Biochemist: Which surface does the binder cover on this methyl-accepting transducer domain-containing protein from Clostridium kluyveri?

The target is MAQKNVIDSNKINAEVNENTEQSNKLFLMIENSINDMLTNVDILTEKINQVELNKNSVIQAIRNISDISQESSAGSQQLAASVEEQNNSIEAINENMQELKNIYVELNNIINRFNL

The starting minibinder is SEEAEELFEEAFDALDRIERVLDRIEENIEKLIKILNKQVKELEKQGNDEEAEKLKEVVKEFRESGKEDLKEAREAVEKIKENAKEAEELIDKS

This is the structural model for those sequences.
């Protein structure tokens, strides 16, 4: 009776220690996955900033076209209509870029809640 | 746990919304490129060949840079989804 209780207690302690080591390994793997998510959110943010910078080049070209439309006075109504259409398309991009920024801030907040 | 499951659901929803907004941005860019290419032809028709060539180069760079940046953004979204799925599976095992 007493010897069996000692053997059973040692077996239980070994199982608890093994389960504790497995739990620590899983927590580290989870932490690594969460840190990878944060890194990839940063990469996403950087690529979105590059799209915004490229948009600025198009805006400058549109300004140059507007100047040409004014210099070419009599033939310029079609160019002016095209510039308006271009500006409307740029505004749609701006609106979607802002929505994207709002969403990735939301995503970053969600991921940071996992750290608790 | 139910709290962790809710957080993953929120993260996947945000990622799906990001993908949809990326799709809209790509559509906006393609529409703008079509409009700008029409403008190139109009400038050529009016004899403004120097400005037409400048605009062609801007369009080429915008298309190339935009396509690559959006591709990389989509790849980042996919990696975030993979990281989230792995974390969710690991938590389910614990």
């Amino acid at each position: 009776m007493a010897q069996k209780n000692v053997i059973d207690s040692n077996k239980i302690n070994a199982e608890v220690n093994e389960n504790t080591e497995q739990s620590n390994k899983l927590f580290l793997m989870i932490e690594n996955s969460i840190n990878d998510m944060l890194t990839n959110v940063d990469i996403l943010t950087e690529k979105i900033n590059q799209v915004e910078l490229n948009k600025n080049s198009v805006i400058q070209a549109i300004r140059n076209i507007s100047d040409i439309s004014q210099e070419s006075s009599a033939g310029s109504q079609q160019l002016a209509a095209s510039v308006e259409e271009q500006n409307n398309s740029i505004e749609a991009i701006n609106e979607n870029m802002q929505e994207l920024k709002n969403i990735y801030v939301e995503l970053n907040n969600i991921i940071n809640r996992f750290n608790l | 746990s139910e709290e962790a499951e809710e957080l993953f659901e929120e993260a996947f929803d945000a990622l799906d919304r990001i993908e949809r907004v990326l799709d809209r941005i790509e559509e906006n860019i393609e529409k703008l490129i079509k409009i700008l290419n029409k403008q190139v032809k109009e400038l050529e028709k009016q004899g403004n060949d120097e400005e037409a060539e400048k605009l062609k180069e801007v369009v080429k760079e915008f298309r190339e840079s935009g396509k690559e940046d959006l591709k990389e953004a989509r790849e980042a979204v996919e990696k975030i989804k993979e990281n989230a799925k792995e974390a969710e599976e690991l938590i389910d095992k614990s």

Structural biologist: A long helical face with a nonpolar stripe bordered by polar residues. The binder's first helix runs mainly along target residues 78 to 114, and its second along 29 to 68. All structures here are modelled, and binding effects are computed from them, not measured.

Biochemist: What do the binder edits A14→T and L55→S do?

Structural biologist: Computed binding holds level, so the parent sequence stays. In the first helix, threonine keeps alanine's contact with target L107. In the second, the small, polar serine nearly loses target I65, at no evident net cost.

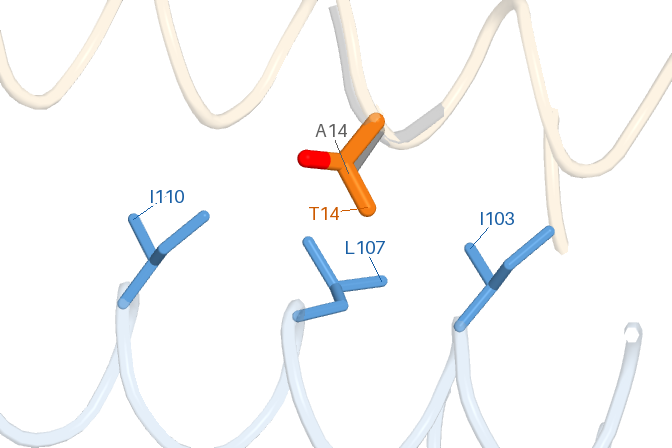
Binder edit A14→T near target I103, L107 and I110, with the old side chain gray, the new orange and target residues blue. Each close-up shows one of several predicted models, with close polar atoms joined by dashes; the text follows the consensus of the predictions, so the two can differ.

Biochemist: And I25→L, G66→N and I80→A?

Structural biologist: Computed binding goes up sharply, and this becomes the parent sequence. Leucine keeps target N96 and M97 and adds nonpolar I93. Asparagine hydrogen-bonds to target N54, which glycine only grazed. Alanine gives up most of isoleucine's packing around target M37, N40 and V41. The first two plausibly help, but neither is tested alone.

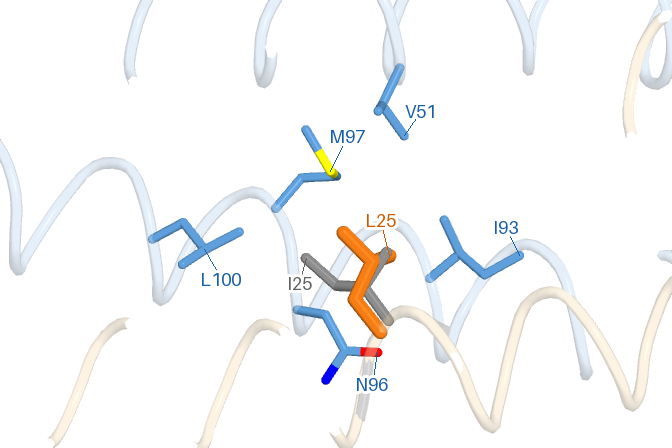
I25→L beside target I93, N96 and M97.

Biochemist: Next, F62→Y and I91→V?

Structural biologist: Computed binding goes up, and both are carried forward. The ring still lies against target N54, K55 and V58, and valine, like isoleucine, meets target I30. A hydroxyl may suit the ring's partly polar surroundings, but the contacts don't explain the gain.

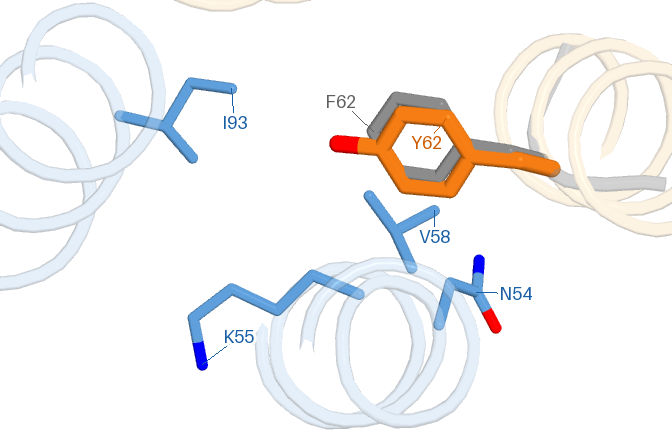
F62→Y with target N54, K55 and V58.

Biochemist: What about F8→Y, V21→L and L43→F?

Structural biologist: Computed binding goes down steeply. The binder repositions: residue 21 leaves target N96, E99 and L100 for A92 and I93, residue 8 trades target F114 for I34 and L107, and residue 43 keeps target I65 but loses L79. With so much moving, no single edit can be blamed.

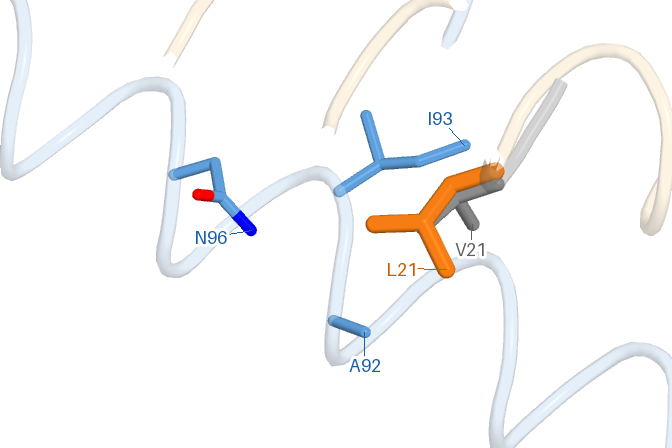
V21→L near target A92, I93 and N96, with the old binder overlaid on the new pose.

Biochemist: How does V21→F fare with Q39→K and A80→L?

Structural biologist: Computed binding is essentially unchanged, so the parent sequence stands. The binder moves again, putting F21 against target A92 and I93. Lysine loses glutamine's hydrogen bonds to target S82 and Q86, while leucine fills space by target M37, V41 and Y104. Gains and losses may cancel.

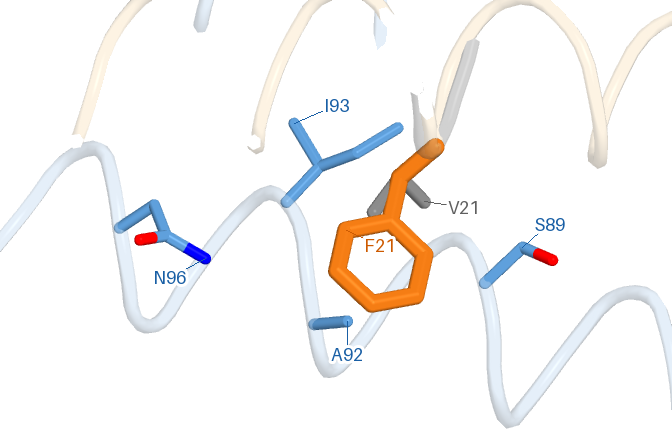
V21→F near target S89, A92 and I93, with the old binder overlaid on the new pose.

Biochemist: Then R17→H, L36→F and Q46→R?

Structural biologist: Computed binding stays about level, and none is kept. Histidine retains target I103 but loses the salt bridge to E106. Phenylalanine adds target I62 and I65 to leucine's contacts, perhaps compensating. Arginine rests against target L79 as glutamine does.

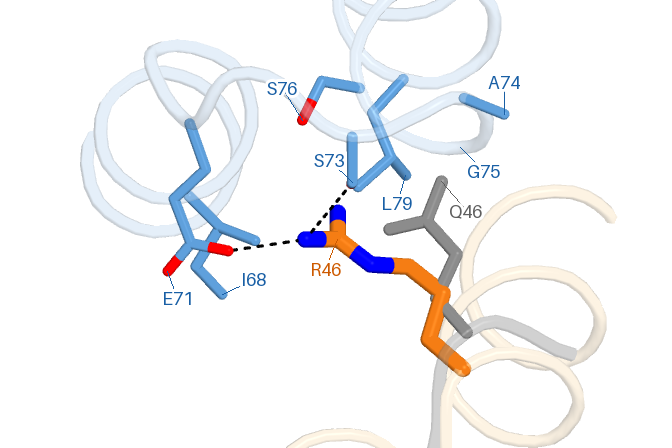
Q46→R near target E71, G75 and L79.

Biochemist: Suppose we combine V21→L, Y62→F and N66→T?

Structural biologist: Computed binding goes down a long way. Threonine loses asparagine's hydrogen bond to target N54, a likely contributor. Phenylalanine keeps the ring's contacts without the hydroxyl, and leucine trades target N96 for I103. Both variants containing V21→L fare badly, yet bulk alone seems an unlikely cause, since the F21 variant holds level.

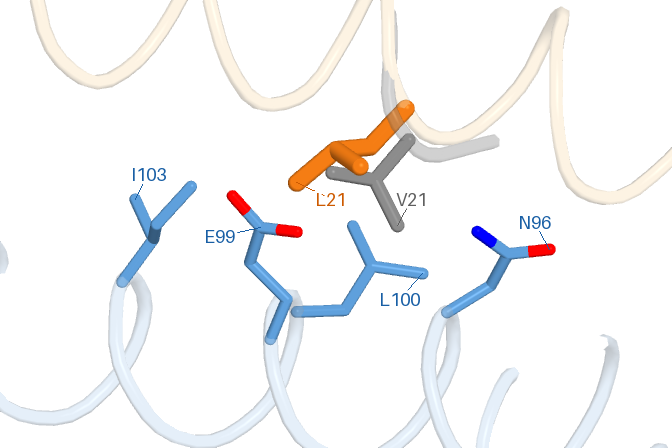
V21→L among target N96, E99, L100 and I103.

Biochemist: What happens with L32→N and L70→V?

Structural biologist: There is a large drop in computed binding. Binder L32 nestles against target Q86, S89, I90 and I93, which polar asparagine hardly reaches. Shortening residue 70 loosens its contact with target V51. Lost nonpolar burial on both helices is the likely cost.

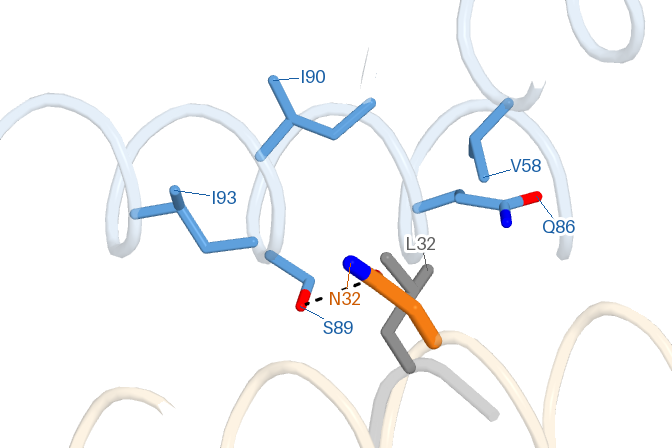
L32→N facing target Q86, S89, I90 and I93.

Biochemist: And Q39→K with A87→Y and K93→Y?

Structural biologist: Computed binding goes down. Lysine again forfeits the hydrogen bonds to target S82 and Q86. Y87 gains a firmer contact with target I30, while Y93 finds no lasting partner. Q39→K also appears in a neutral variant, so it may not be solely responsible.

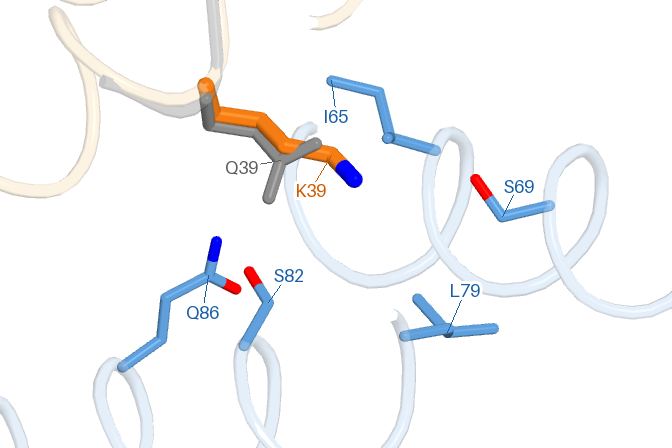
Q39→K near target I65, S82 and Q86.

Biochemist: How about L25→Q and V91→F?

Structural biologist: Down goes computed binding. Glutamine hydrogen-bonds to target N96 and the backbone of I93 but loses M97, and binder N28 loses its own bond to N96. Phenylalanine meets target I30 just as valine does. Polar bonds may be poor compensation for leucine's nonpolar fit.

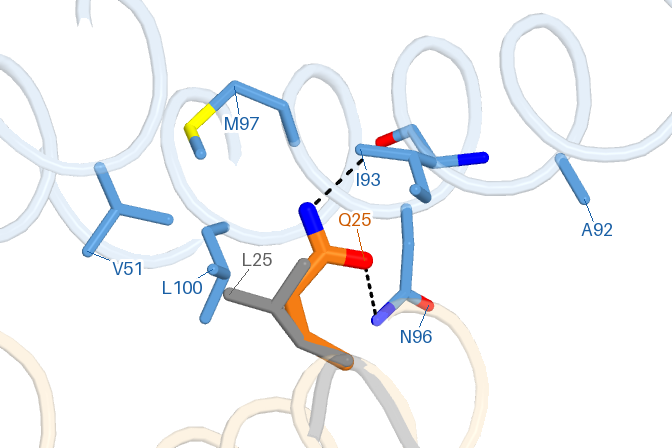
L25→Q beside target I93, N96 and M97.

Biochemist: What of L15→I, L32→R and E42→A?

Structural biologist: Computed binding goes down here too. The binder slides, and arginine hydrogen-bonds to target S82 and Q86, away from leucine's nonpolar partners I90 and I93. Residue 15 moves from target L107 to L100, and residue 42 from target Q78 to E71. A charge at 32 may fit the stripe poorly.

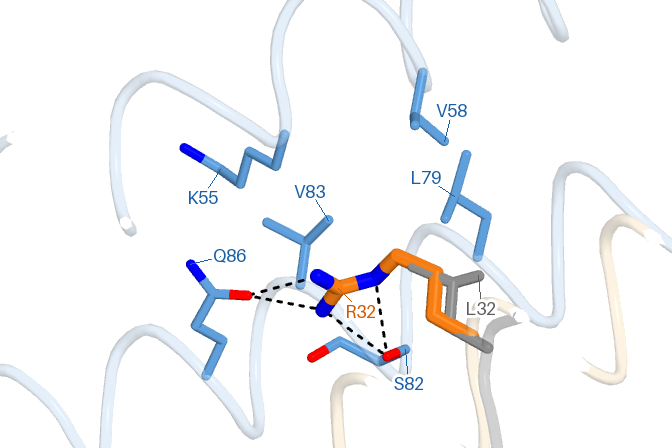
L32→R near target L79, S82 and Q86, with the old binder overlaid on the new pose.

Biochemist: Now F8→Y, E51→D and N83→K?

Structural biologist: Computed binding shows no real change, and the parent sequence remains. Lysine swaps asparagine's hydrogen bonds to target N40 and the M37 backbone for a salt bridge with D36, perhaps an even trade. Tyrosine keeps target F114 and adds I34, and aspartate still touches target I68.

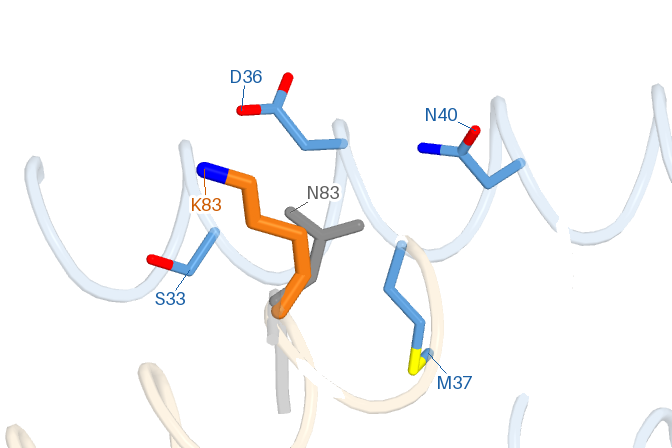
N83→K with target D36, M37 and N40.

Biochemist: And R17→N, N28→E and D69→Y?

Structural biologist: Computed binding goes up, making this the parent sequence. The binder settles into a different position. Residue 17 gives up its salt bridge with target E106 and hydrogen-bonds to N96. Residue 28 switches its hydrogen bond from target N96 to S89, despite sitting near the like-charged E85. Tyrosine lies against and hydrogen-bonds to target Q50, replacing aspartate's bond to N54. Binder E3 also pairs with target R113, so the gain may belong to the whole rearrangement.

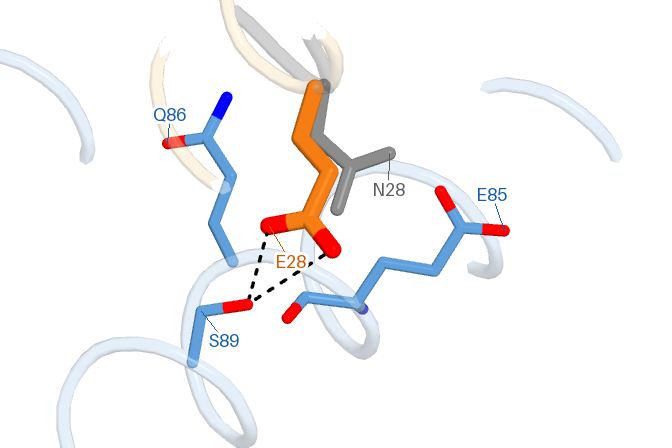
N28→E near target E85, Q86 and S89, with the old binder overlaid on the new pose.

Biochemist: What do L43→H and V58→F do?

Structural biologist: They leave computed binding about where it is, and neither is kept. Histidine exchanges nonpolar contact with target I65 for a hydrogen bond to S66. Phenylalanine keeps target V58 and A61 and reaches S57, so there seems to be room for a ring without a clear reward.

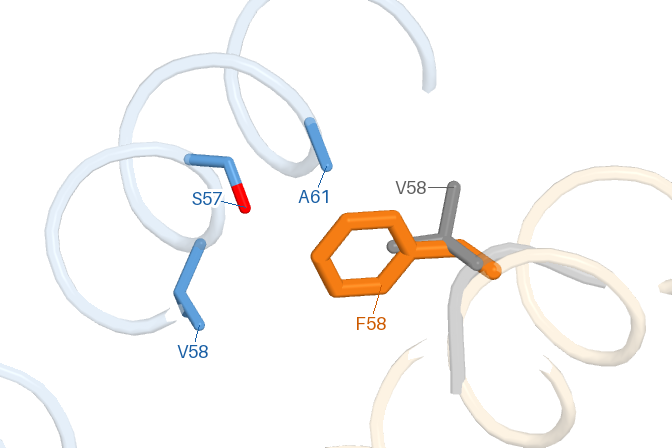
Binder V58→F against target S57, V58 and A61.

Biochemist: Then N48→W and E72→H?

Structural biologist: Computed binding goes down. Tryptophan, in the binder's loop, makes fuller contact with target I68. Histidine still touches target K47 but lacks glutamate's negative charge and loses the salt bridge, while binder Y69 loses its bond to target Q50. Those losses probably outweigh the added packing.

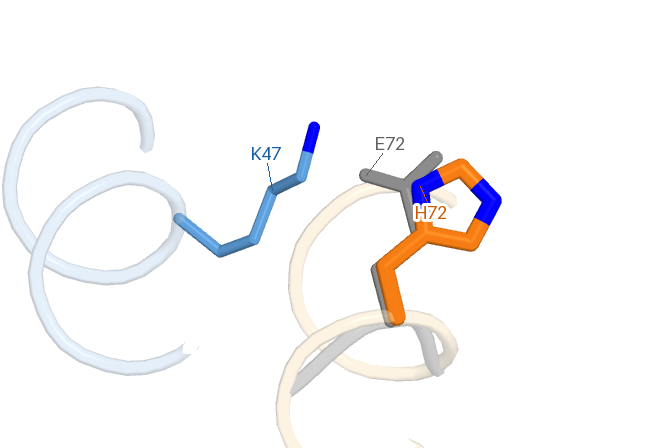
E72→H beside target K47, with the old binder overlaid on the new pose.

Biochemist: And F8→L, L32→I and S94→T?

Structural biologist: The variant's computed binding goes down. Residue 8 keeps target L107, and the terminal threonine adds target F27 to L26. Binder L32 only skims the target in this parent sequence, whereas isoleucine meets target L79, S82 and V83. These contacts don't explain the drop, though binder I18, L25 and L90 each lose a partner.

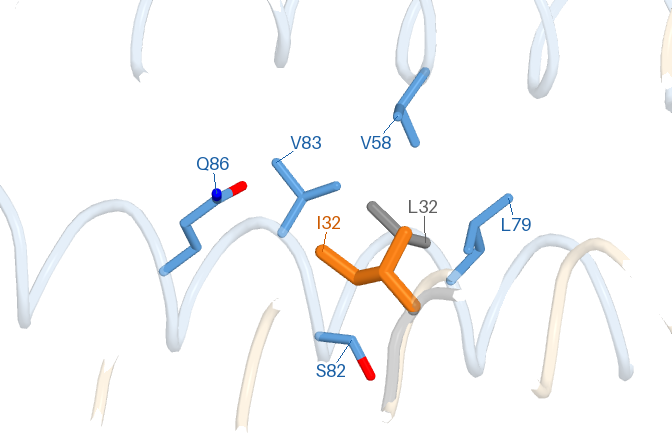
L32→I near target L79, S82 and V83.

Biochemist: Which design comes out best overall?

Structural biologist: The one carrying R17→N, I25→L, N28→E, F62→Y, G66→N, D69→Y, I80→A and I91→V. Its computed binding is far above the start's, and its interface is predicted with confidence.

Its sequence is SEEAEELFEEAFDALDNIERVLDRLEEEIEKLIKILNKQVKELEKQGNDEEAEKLKEVVKEYRESNKEYLKEAREAVEKAKENAKEAEELVDKS

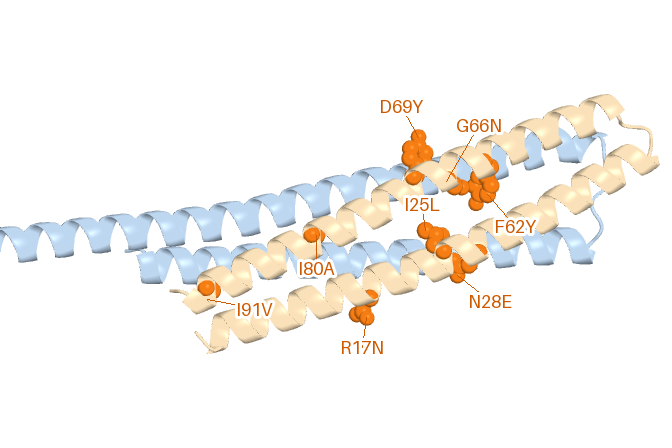
The final complex, with the target pale blue, the binder pale orange and side chains that differ from the start as orange spheres.

Biochemist: So what does this target want from a binder?

Structural biologist: The predictions favor nonpolar side chains along the stripe. Binder L7, F8, L15, I18, V21 and L22 cover the target from L107 to I93. Binder L36 and L55 meet target I62, and binder L90 and V91 meet target I30. Leucine is preferred at binder positions 25 and 32, though edits there never come alone.

Along the borders, they favor matched polar partners: binder N17 for target N96, N66 for N54, Y69 for Q50, E72 for K47 and N83 for N40. Tyrosine suits binder position 62, where it ends up hydrogen-bonding to target Q86. They argue against polar residues at binder 25 or 32, leucine at 21, and giving up the bonds at 66 and 72. Extra bulk or a new hydrogen bond is no guarantee of better predicted binding.